The target is UmuD from Pseudomonas, a protein of the bacterial SOS response to DNA damage. The site is a group of beta strands and neighbouring loops, offering exposed backbone, hydrophobic side chains and several charges.

Target sequence: MNIRAPHVYLVAITGESMQGVGIFDGDLAVVDRAIEPIHGHVVVALLNNEPVCKRLCKRGQEVVLLSENPKFPTRYVLEGDELSIWGVITSTVRRHV

Starting nanobody (VHH): EVQLVESGGGLVRAGGSLRLSCAASLRTNDVAPMASGWFRQDPGKEREFVAAIILSDGSTSYPDSVKGRFTISKDNARNAVYLQMNNLKPEDTAVYYCAVAFLYSPDSRHYDYWGQGTQVTVSS

The predicted pose of the binder on its target:
Amino acid sequence: MNIRAPHVYLVAITGESMQGVGIFDGDLAVVDRAIEPIHGHVVVALLNNEPVCKRLCKRGQEVVLLSENPKFPTRYVLEGDELSIWGVITSTVRRHV
Amino acid sequence: EVQLVESGGGLVRAGGSLRLSCAASLRTNDVAPMASGWFRQDPGKEREFVAAIILSDGSTSYPDSVKGRFTISKDNARNAVYLQMNNLKPEDTAVYYCAVAFLYSPDSRHYDYWGQGTQVTVSS
């Protein structure tokens, strides 16, 4: 993994919304901005000025942001919403020390 | 939604002190900010880096022009970042902006959110 590539960034994960796929509070996530976001990717995105980490789901013309935790709501991207995908998460790092 | 509001600017005589505050309203449940910083800008010029703090470990950085005079700090309980400015000089006159980064790269100081700025004027 090359964290010094110009399209590779880190974000700090907080909360529990993605724990169903092994992404936990306190993890660092590696974000690759060169990957085209497609259905099924886990992304960091800006939804109406709020940064989120969700699974991208494209259903027909609709875009849906899914939490990987049933206690957390699905985020629907509706007409008039602003969505900007910052990048695709390729890996996470957990520190044990 | 992320909103940053600067305060504490004003007019001060050379040699004086000011403390700038950056209050952050961070409505984020999935990601946390990695870094925060202060920048300043004269009219017609590019923004100049003034101070940064890495929010996870508290490490700070400053350019030589302010090192020893300015101190960035954080208050996690208030979601606030401060810039203590001592021994102010007329050349410190500028609009000061706070900024926050969620996307972090060791080689880049790109910031994702910016405040609207607070004026600092240092008279001779």

All structures and binding outcomes here are computed, and none has been measured. Numbering is sequential along each chain and follows no antibody scheme.

At the start, binder Asp30 and Ala32 in CDR1 and Tyr104 in CDR3 pair with the backbone of target Thr14, Ala12 and Leu10, respectively. Each trial edits the best design so far, called the parent, and is judged against it.

Trial 1, Y104W/D107R, gives a better predicted binder and becomes the parent. Binder Trp104 keeps the backbone bond to target Leu10 and adds packing against it. Binder Arg107 gives up aspartate's salt bridge to target Arg4 but hydrogen-bonds to the backbone of Ile3, Arg4, Ala5 and Val8. A long hydrogen-bond donor may suit this stretch, though either edit could explain the gain.

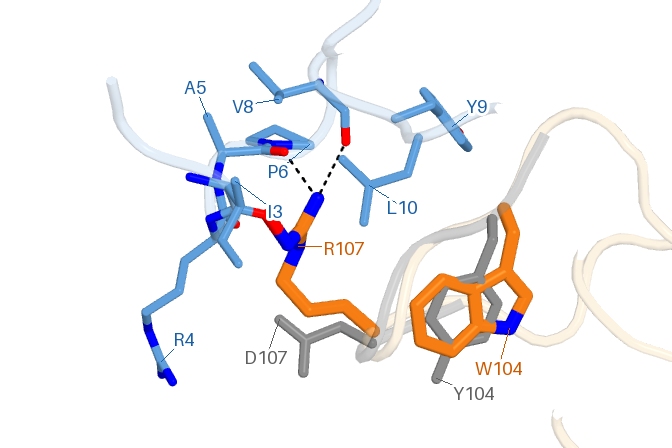
D107R and Y104W near target Ile3 to Pro6 and Val8 to Leu10, with old side chains gray, new ones orange and target residues blue. Only one of the repeated predictions is pictured each time, with dashes for its possible hydrogen bonds; some don't hold up in repeat predictions, and the text doesn't count them.

Trial 2, D30G/M34F, is expected to be a weaker binder. Binder Asp30 hydrogen-bonds to target Ser17 and the Cys53 backbone and forms a salt bridge with Lys54, whereas glycine keeps only the Thr14 backbone bond. Binder Phe34 covers most of methionine's patch. Leaving Lys54 without an acidic partner is a plausible cost.

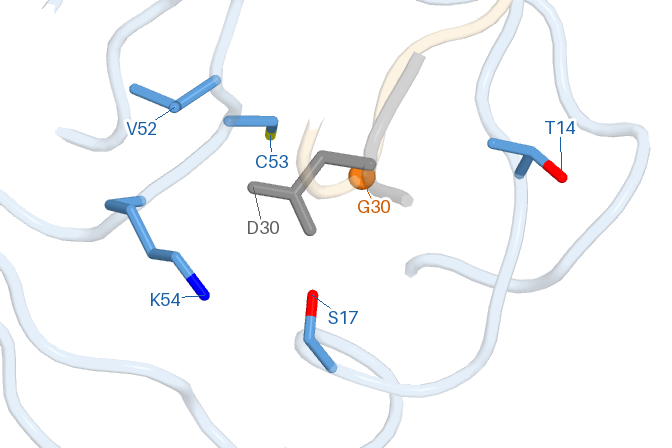
D30G beside target Thr14, Ser17, Val52, Cys53 and Lys54.

In trial 3, M34F/S56W/L103F/Y113F yields a better predicted binder, and all four edits carry forward. In CDR2, Ser56 only grazes target Arg95, while tryptophan lies against Ala12, Gly26, Asp27, Leu28 and Arg95. Binder Phe103 keeps target Trp86 and shifts from Tyr9, Val31 and Arg33 to the hydrophobic Val11, Val44 and Leu46. Binder Phe34 retains methionine's partners, and Phe113 trades a hydrogen bond to target Asn49 for packing there and on Leu46. Added burial at 56 and 103 probably helps, but no edit is isolated.

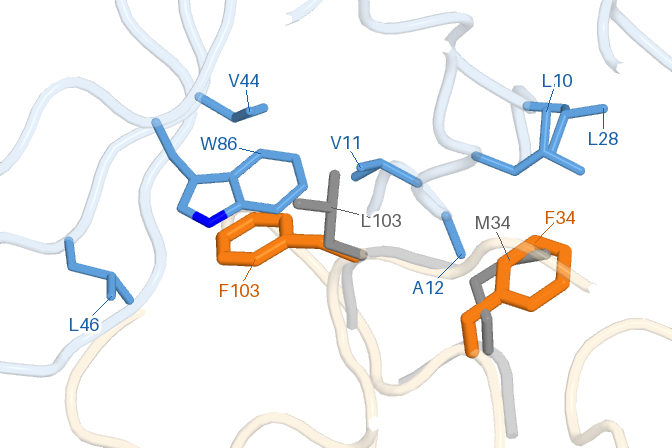
L103F and M34F among target Leu10, Val11, Ala12, Leu28, Val44, Leu46 and Trp86.

Trial 4, N29S/V31S/A32F/F34L, is a far poorer predicted binder. Binder Ser31 bonds to the backbone of target Ala12 but loses valine's packing against Val11, Pro51 and Val52. Binder Phe32 loses alanine's backbone pairing with target Ala12, and Ser29 exchanges a bond to target Thr14 for one to Glu50. Binder Leu34 keeps the same partners, so disruption at 31 and 32 seems the likelier cause.

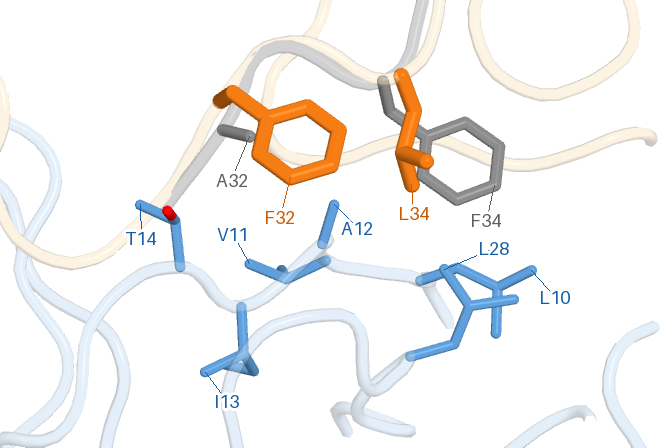
F34L and A32F against target Leu10 to Thr14 and Leu28.

With V31L/P33N/F102L/F103Y, trial 5 is expected to be a weaker binder. Binder Tyr103 holds only target Trp86, losing Val11, Val44 and Leu46, perhaps because a hydroxyl fits poorly among them. Binder Leu31 retains only target Val11. The contacts at binder positions 33 and 102 are essentially unchanged.

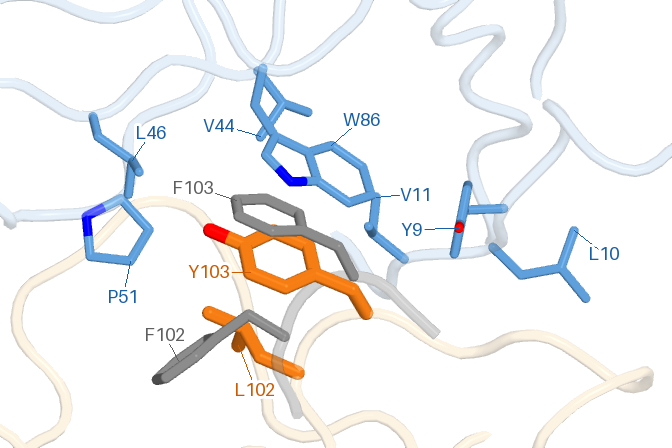
F103Y and F102L near target Val11, Val44, Leu46, Pro51 and Trp86.

Trial 6, D30S/V31L/F34V/W56Y, produces a poorer predicted binder. Three binder side chains shrink: Ser30 loses target Ser17 and Lys54, Val34 loses target Leu10 and Leu28, and Tyr56 reaches only target Leu28 and Arg95. Binder Leu31 touches more of the target than valine does here, apparently too little to compensate.

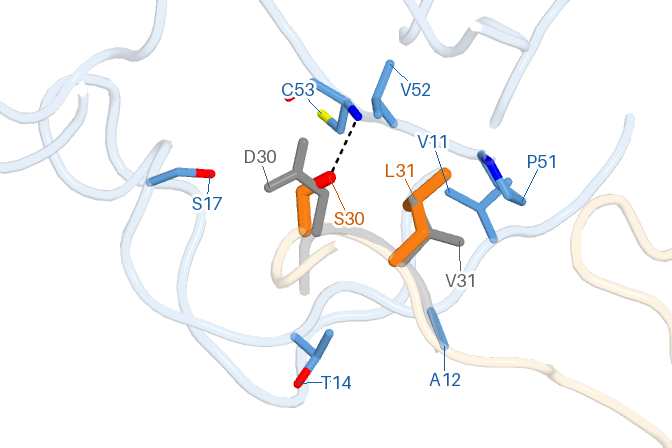
D30S and V31L beside target Val11, Thr14, Ser17 and Pro51 to Cys53.

Trial 7, T28V/N29T/D30E/R107L, is a comparable predicted binder, and the parent stays. Binder Glu30 preserves aspartate's hydrogen bonds and its salt bridge to target Lys54, suggesting that either acid serves. Binder positions 28, 29 and 107 lose hydrogen bonds to target Pro51, Thr14 and Arg4, respectively. New packing against target Pro51 and Pro6 may offset those losses.

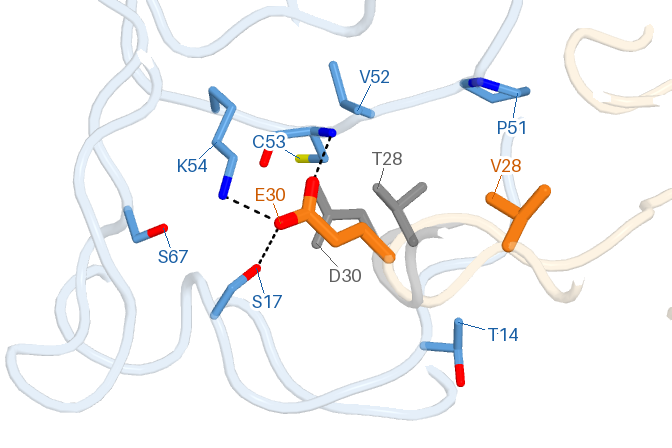
D30E and T28V near target Thr14, Ser17 and Pro51 to Lys54.

From V31L/F34H/R107L/F113V in trial 8, a weaker binder is expected. The more polar binder His34 loses target Val11 and Ala12, and Val113 lacks phenylalanine's contacts with target Leu46 and Asn49. Binder Leu107 still touches target Arg4 but no longer bonds to its backbone. These losses seem to outweigh the contact that binder Leu31 adds with target Val44.

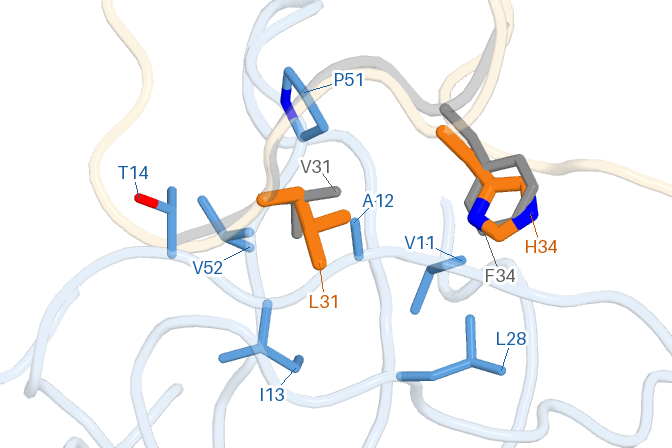
V31L and F34H among target Val11 to Thr14, Leu28, Pro51 and Val52.

Trial 9, D30G/F102D, is a much poorer predicted binder. The complex cannot be modelled reliably, so its contacts are unknown. The edits remove the binder acid that pairs with target Lys54 and put a charge where binder Phe102 rests on target Pro51. Burying a carboxylate against proline would probably be costly.

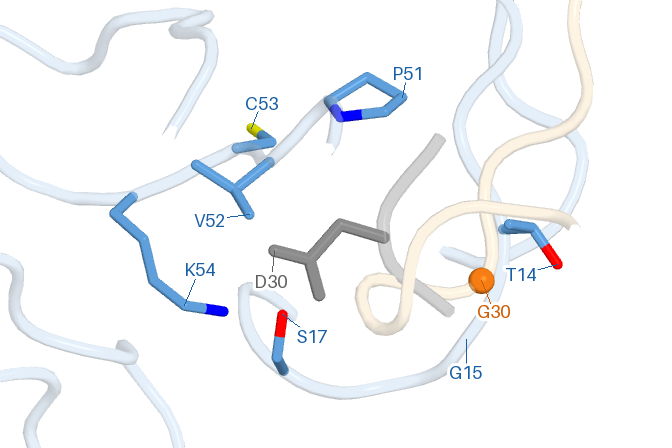
D30G, with the variant laid onto the parent's pose, near target Thr14, Ser17 and Pro51 to Lys54.

Trial 10, N29D/F102D, is also expected to be a far weaker binder, again with no dependable placement. In the parent, binder Asn29 bonds to target Thr14 and binder Phe102 covers target Pro51. F102D is shared with trial 9 and is the natural suspect, although it is not tested alone.

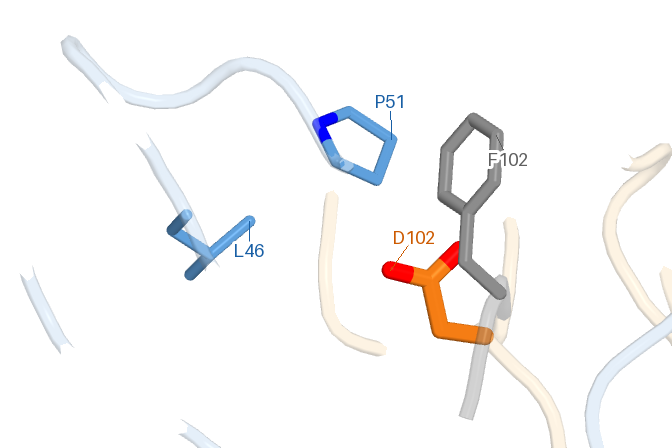
F102D, with the variant superposed on the parent's pose, beside target Leu46 and Pro51.

In trial 11, A32D/F34L/W104F/R107D makes a poorer predicted binder. Binder Asp32 and Phe104 keep their backbone pairing, while Leu34 loses target Val11. Binder Asp107 restores the salt bridge to target Arg4 in place of arginine's hydrogen bond and packing. These modest shifts do not single out a cause.

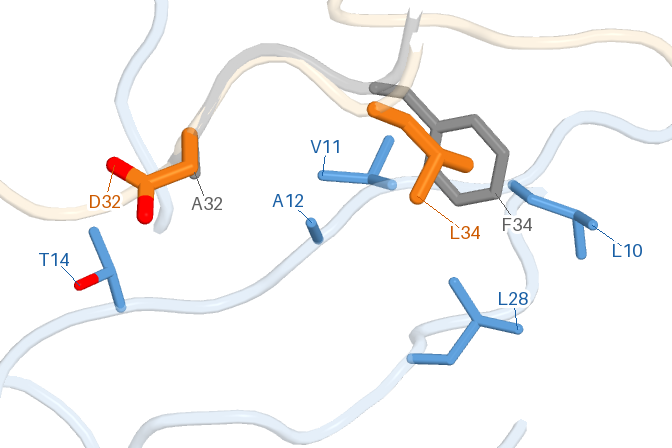
F34L and A32D against target Leu10, Val11, Ala12, Thr14 and Leu28.

Trial 12, R27I/D30I/F103R/S105R, is a far poorer predicted binder, with no trustworthy model of the complex. In the parent, binder Arg27 lies against target Glu50 and binder Ser105 against target Tyr9. The other edits look more disruptive: isoleucine cannot supply the polar side-chain bonds of binder Asp30, and Arg103 would bring a charge to target Val11, Val44 and Leu46.

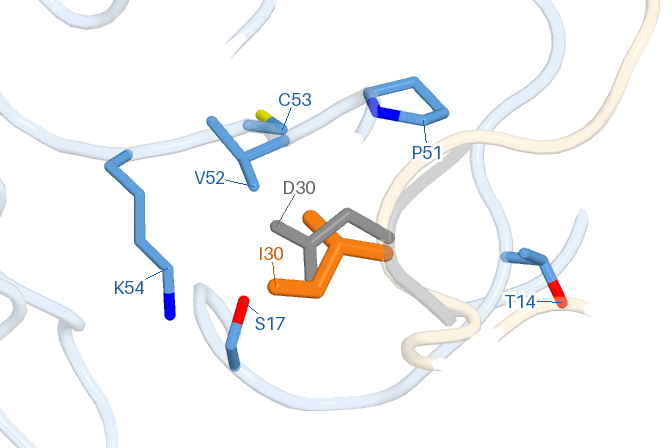
D30I beside target Thr14, Ser17 and Pro51 to Lys54.

D30G/F103L/W104F/R107D, trial 13, is expected to be a weaker binder. Binder Gly30 again loses target Ser17 and Lys54, and Leu103 moves from target Val11, Val44 and Leu46 back to target Tyr9, Val31 and Arg33. Binder Phe104 keeps its backbone bond and Asp107 pairs with target Arg4, so the first two edits appear the more costly.

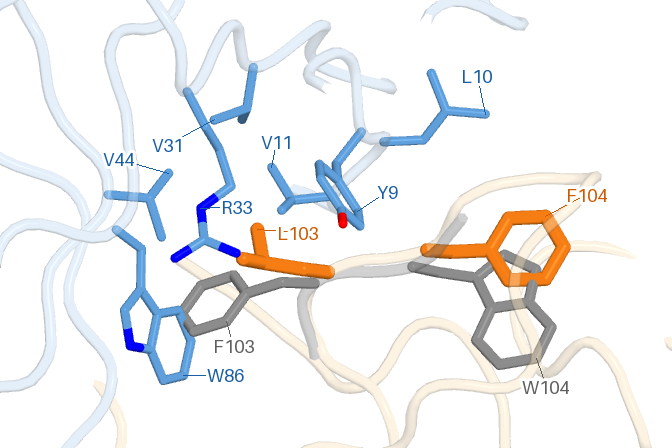
F103L and W104F among target Tyr9 to Val11, Val31, Arg33, Val44 and Trp86.

Trial 14, W56E/F113S, gives a poorer predicted binder. Binder Glu56 forms a salt bridge with target Arg95 but gives up tryptophan's coverage of Ala12, Gly26 and Asp27. Binder Ser113 loses target Leu46 and Asn49. The new charge pair apparently cannot replace the packing of two aromatic side chains.

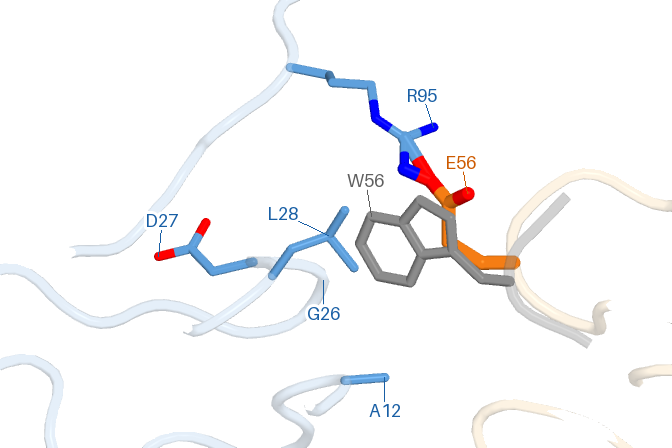
W56E near target Ala12, Gly26, Asp27, Leu28 and Arg95.

For trial 15, F103L/W104Y/R107L/F113Y, the expectation is a weaker binder. Three edits restore starting residues: binder Leu103 again leaves target Val44 and Leu46, Tyr104 keeps its backbone bond, and Tyr113 swaps packing for a bond to target Asn49. Binder Leu107 trades target Arg4 for Ala5 and Pro6. The recurring shift at 103 is a likely contributor.

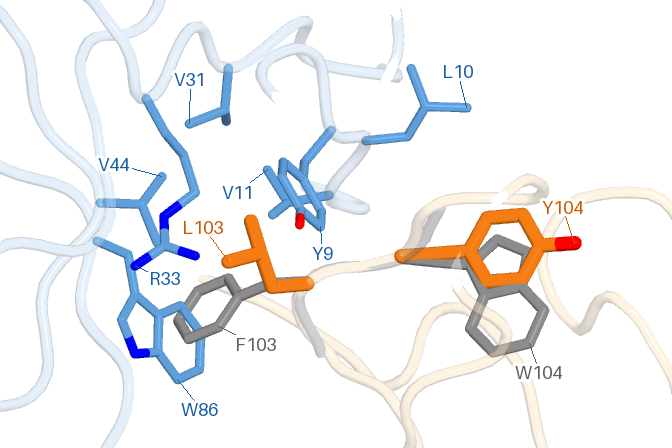
F103L and W104Y among target Tyr9 to Val11, Val31, Arg33, Val44 and Trp86.

Trial 16, D30S/W56F/F103L/R109E, is a poorer predicted binder. Binder Ser30 keeps target Thr14 and Cys53 but loses Ser17 and Lys54. Binder Phe56, like tyrosine earlier, reaches only target Leu28 and Arg95, and binder Leu103 shifts as before. Any of these could matter, while position 109 makes no lasting contact with either side chain.

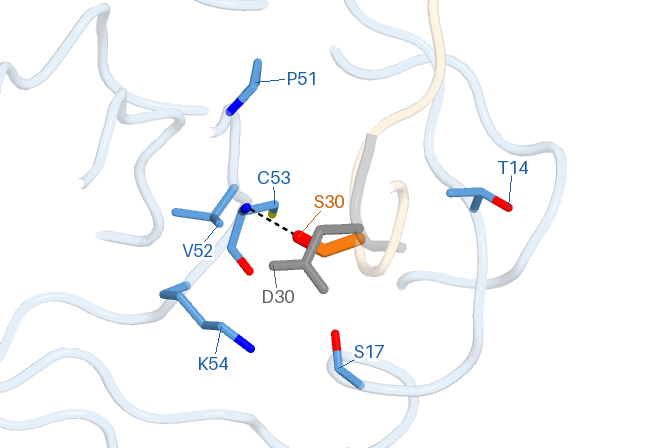
D30S beside target Thr14, Ser17 and Pro51 to Lys54.

Trial 17, N29D/D30G/S105Q/H110Q, is expected to be a stronger binder, and its edits are kept. Binder Gly30 retains only the backbone bond to target Thr14, but an acid now sits next door. Where binder Asn29 bonds to Thr14, Asp29 pairs with the backbone of target Pro51 and Cys53 and forms salt bridges with Lys54 and Arg75, despite the nearby Glu50. This may explain why glycine is tolerated here, and it strengthens the case against F102D in trials 9 and 10. Binder Gln105 keeps serine's contact with target Tyr9, adds Pro6 and bonds to the backbone of Arg4, Ala5 and Val8, so it may share the credit. Binder position 110 still has no steady contact.

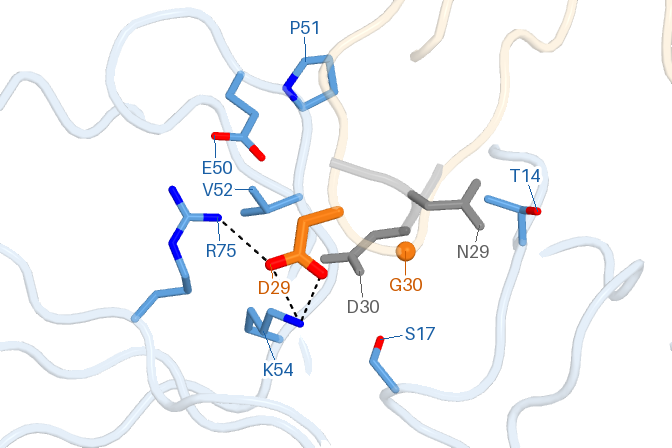
D30G and N29D near target Thr14, Ser17, Glu50, Pro51, Val52, Lys54 and Arg75.

The trial 17 design is the best overall and a far better predicted binder than the start. It carries N29D/D30G/M34F/S56W/L103F/Y104W/S105Q/D107R/H110Q/Y113F, and its interface is modelled with confidence.

Final sequence: EVQLVESGGGLVRAGGSLRLSCAASLRTDGVAPFASGWFRQDPGKEREFVAAIILWDGSTSYPDSVKGRFTISKDNARNAVYLQMNNLKPEDTAVYYCAVAFFWQPRSRQYDFWGQGTQVTVSS

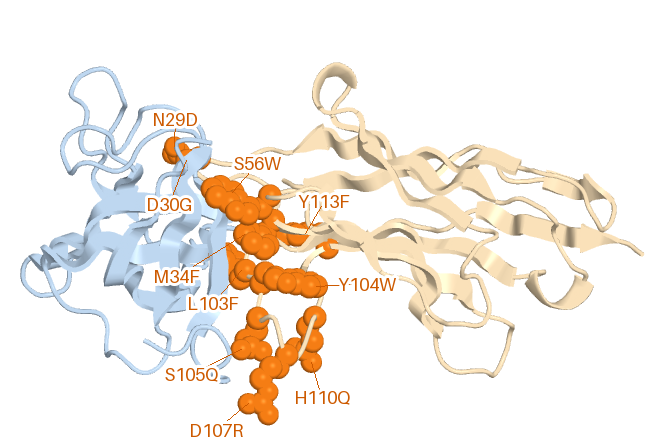
The final complex, with the target pale blue, the binder pale orange and side chains that differ from the start as orange spheres.

The predictions favor a binder that pairs with the target's backbone through positions 29, 30, 32 and 104 and presents a CDR1 acid to target Lys54. Aspartate or glutamate at 30 can do this, while aspartate at 29, followed by glycine, also reaches target Arg75. Long hydrogen-bond donors appear to suit the backbone of the target's N-terminal stretch. Binder Gln105 fills that role in the final design, where Arg107 only rests against the like-charged target Arg4.

Hydrophobic packing is favored around these bonds: binder Val31 on target Val11 and Pro51, Phe34 on target Leu10 to Ala12 and Leu28, Trp56 across target Gly26 to Leu28 and Arg95, and Phe103 on target Val44, Leu46 and Trp86. Binder Phe102 and Phe113 both meet target Pro51.

The predictions disfavor charge at binder 102 or 103, a polar residue at 31 together with bulk at 32, smaller side chains at 34, 56 or 113, leucine or tyrosine at 103, and removal of the CDR1 acid without a replacement. Because every trial combines edits, each preference remains an inference.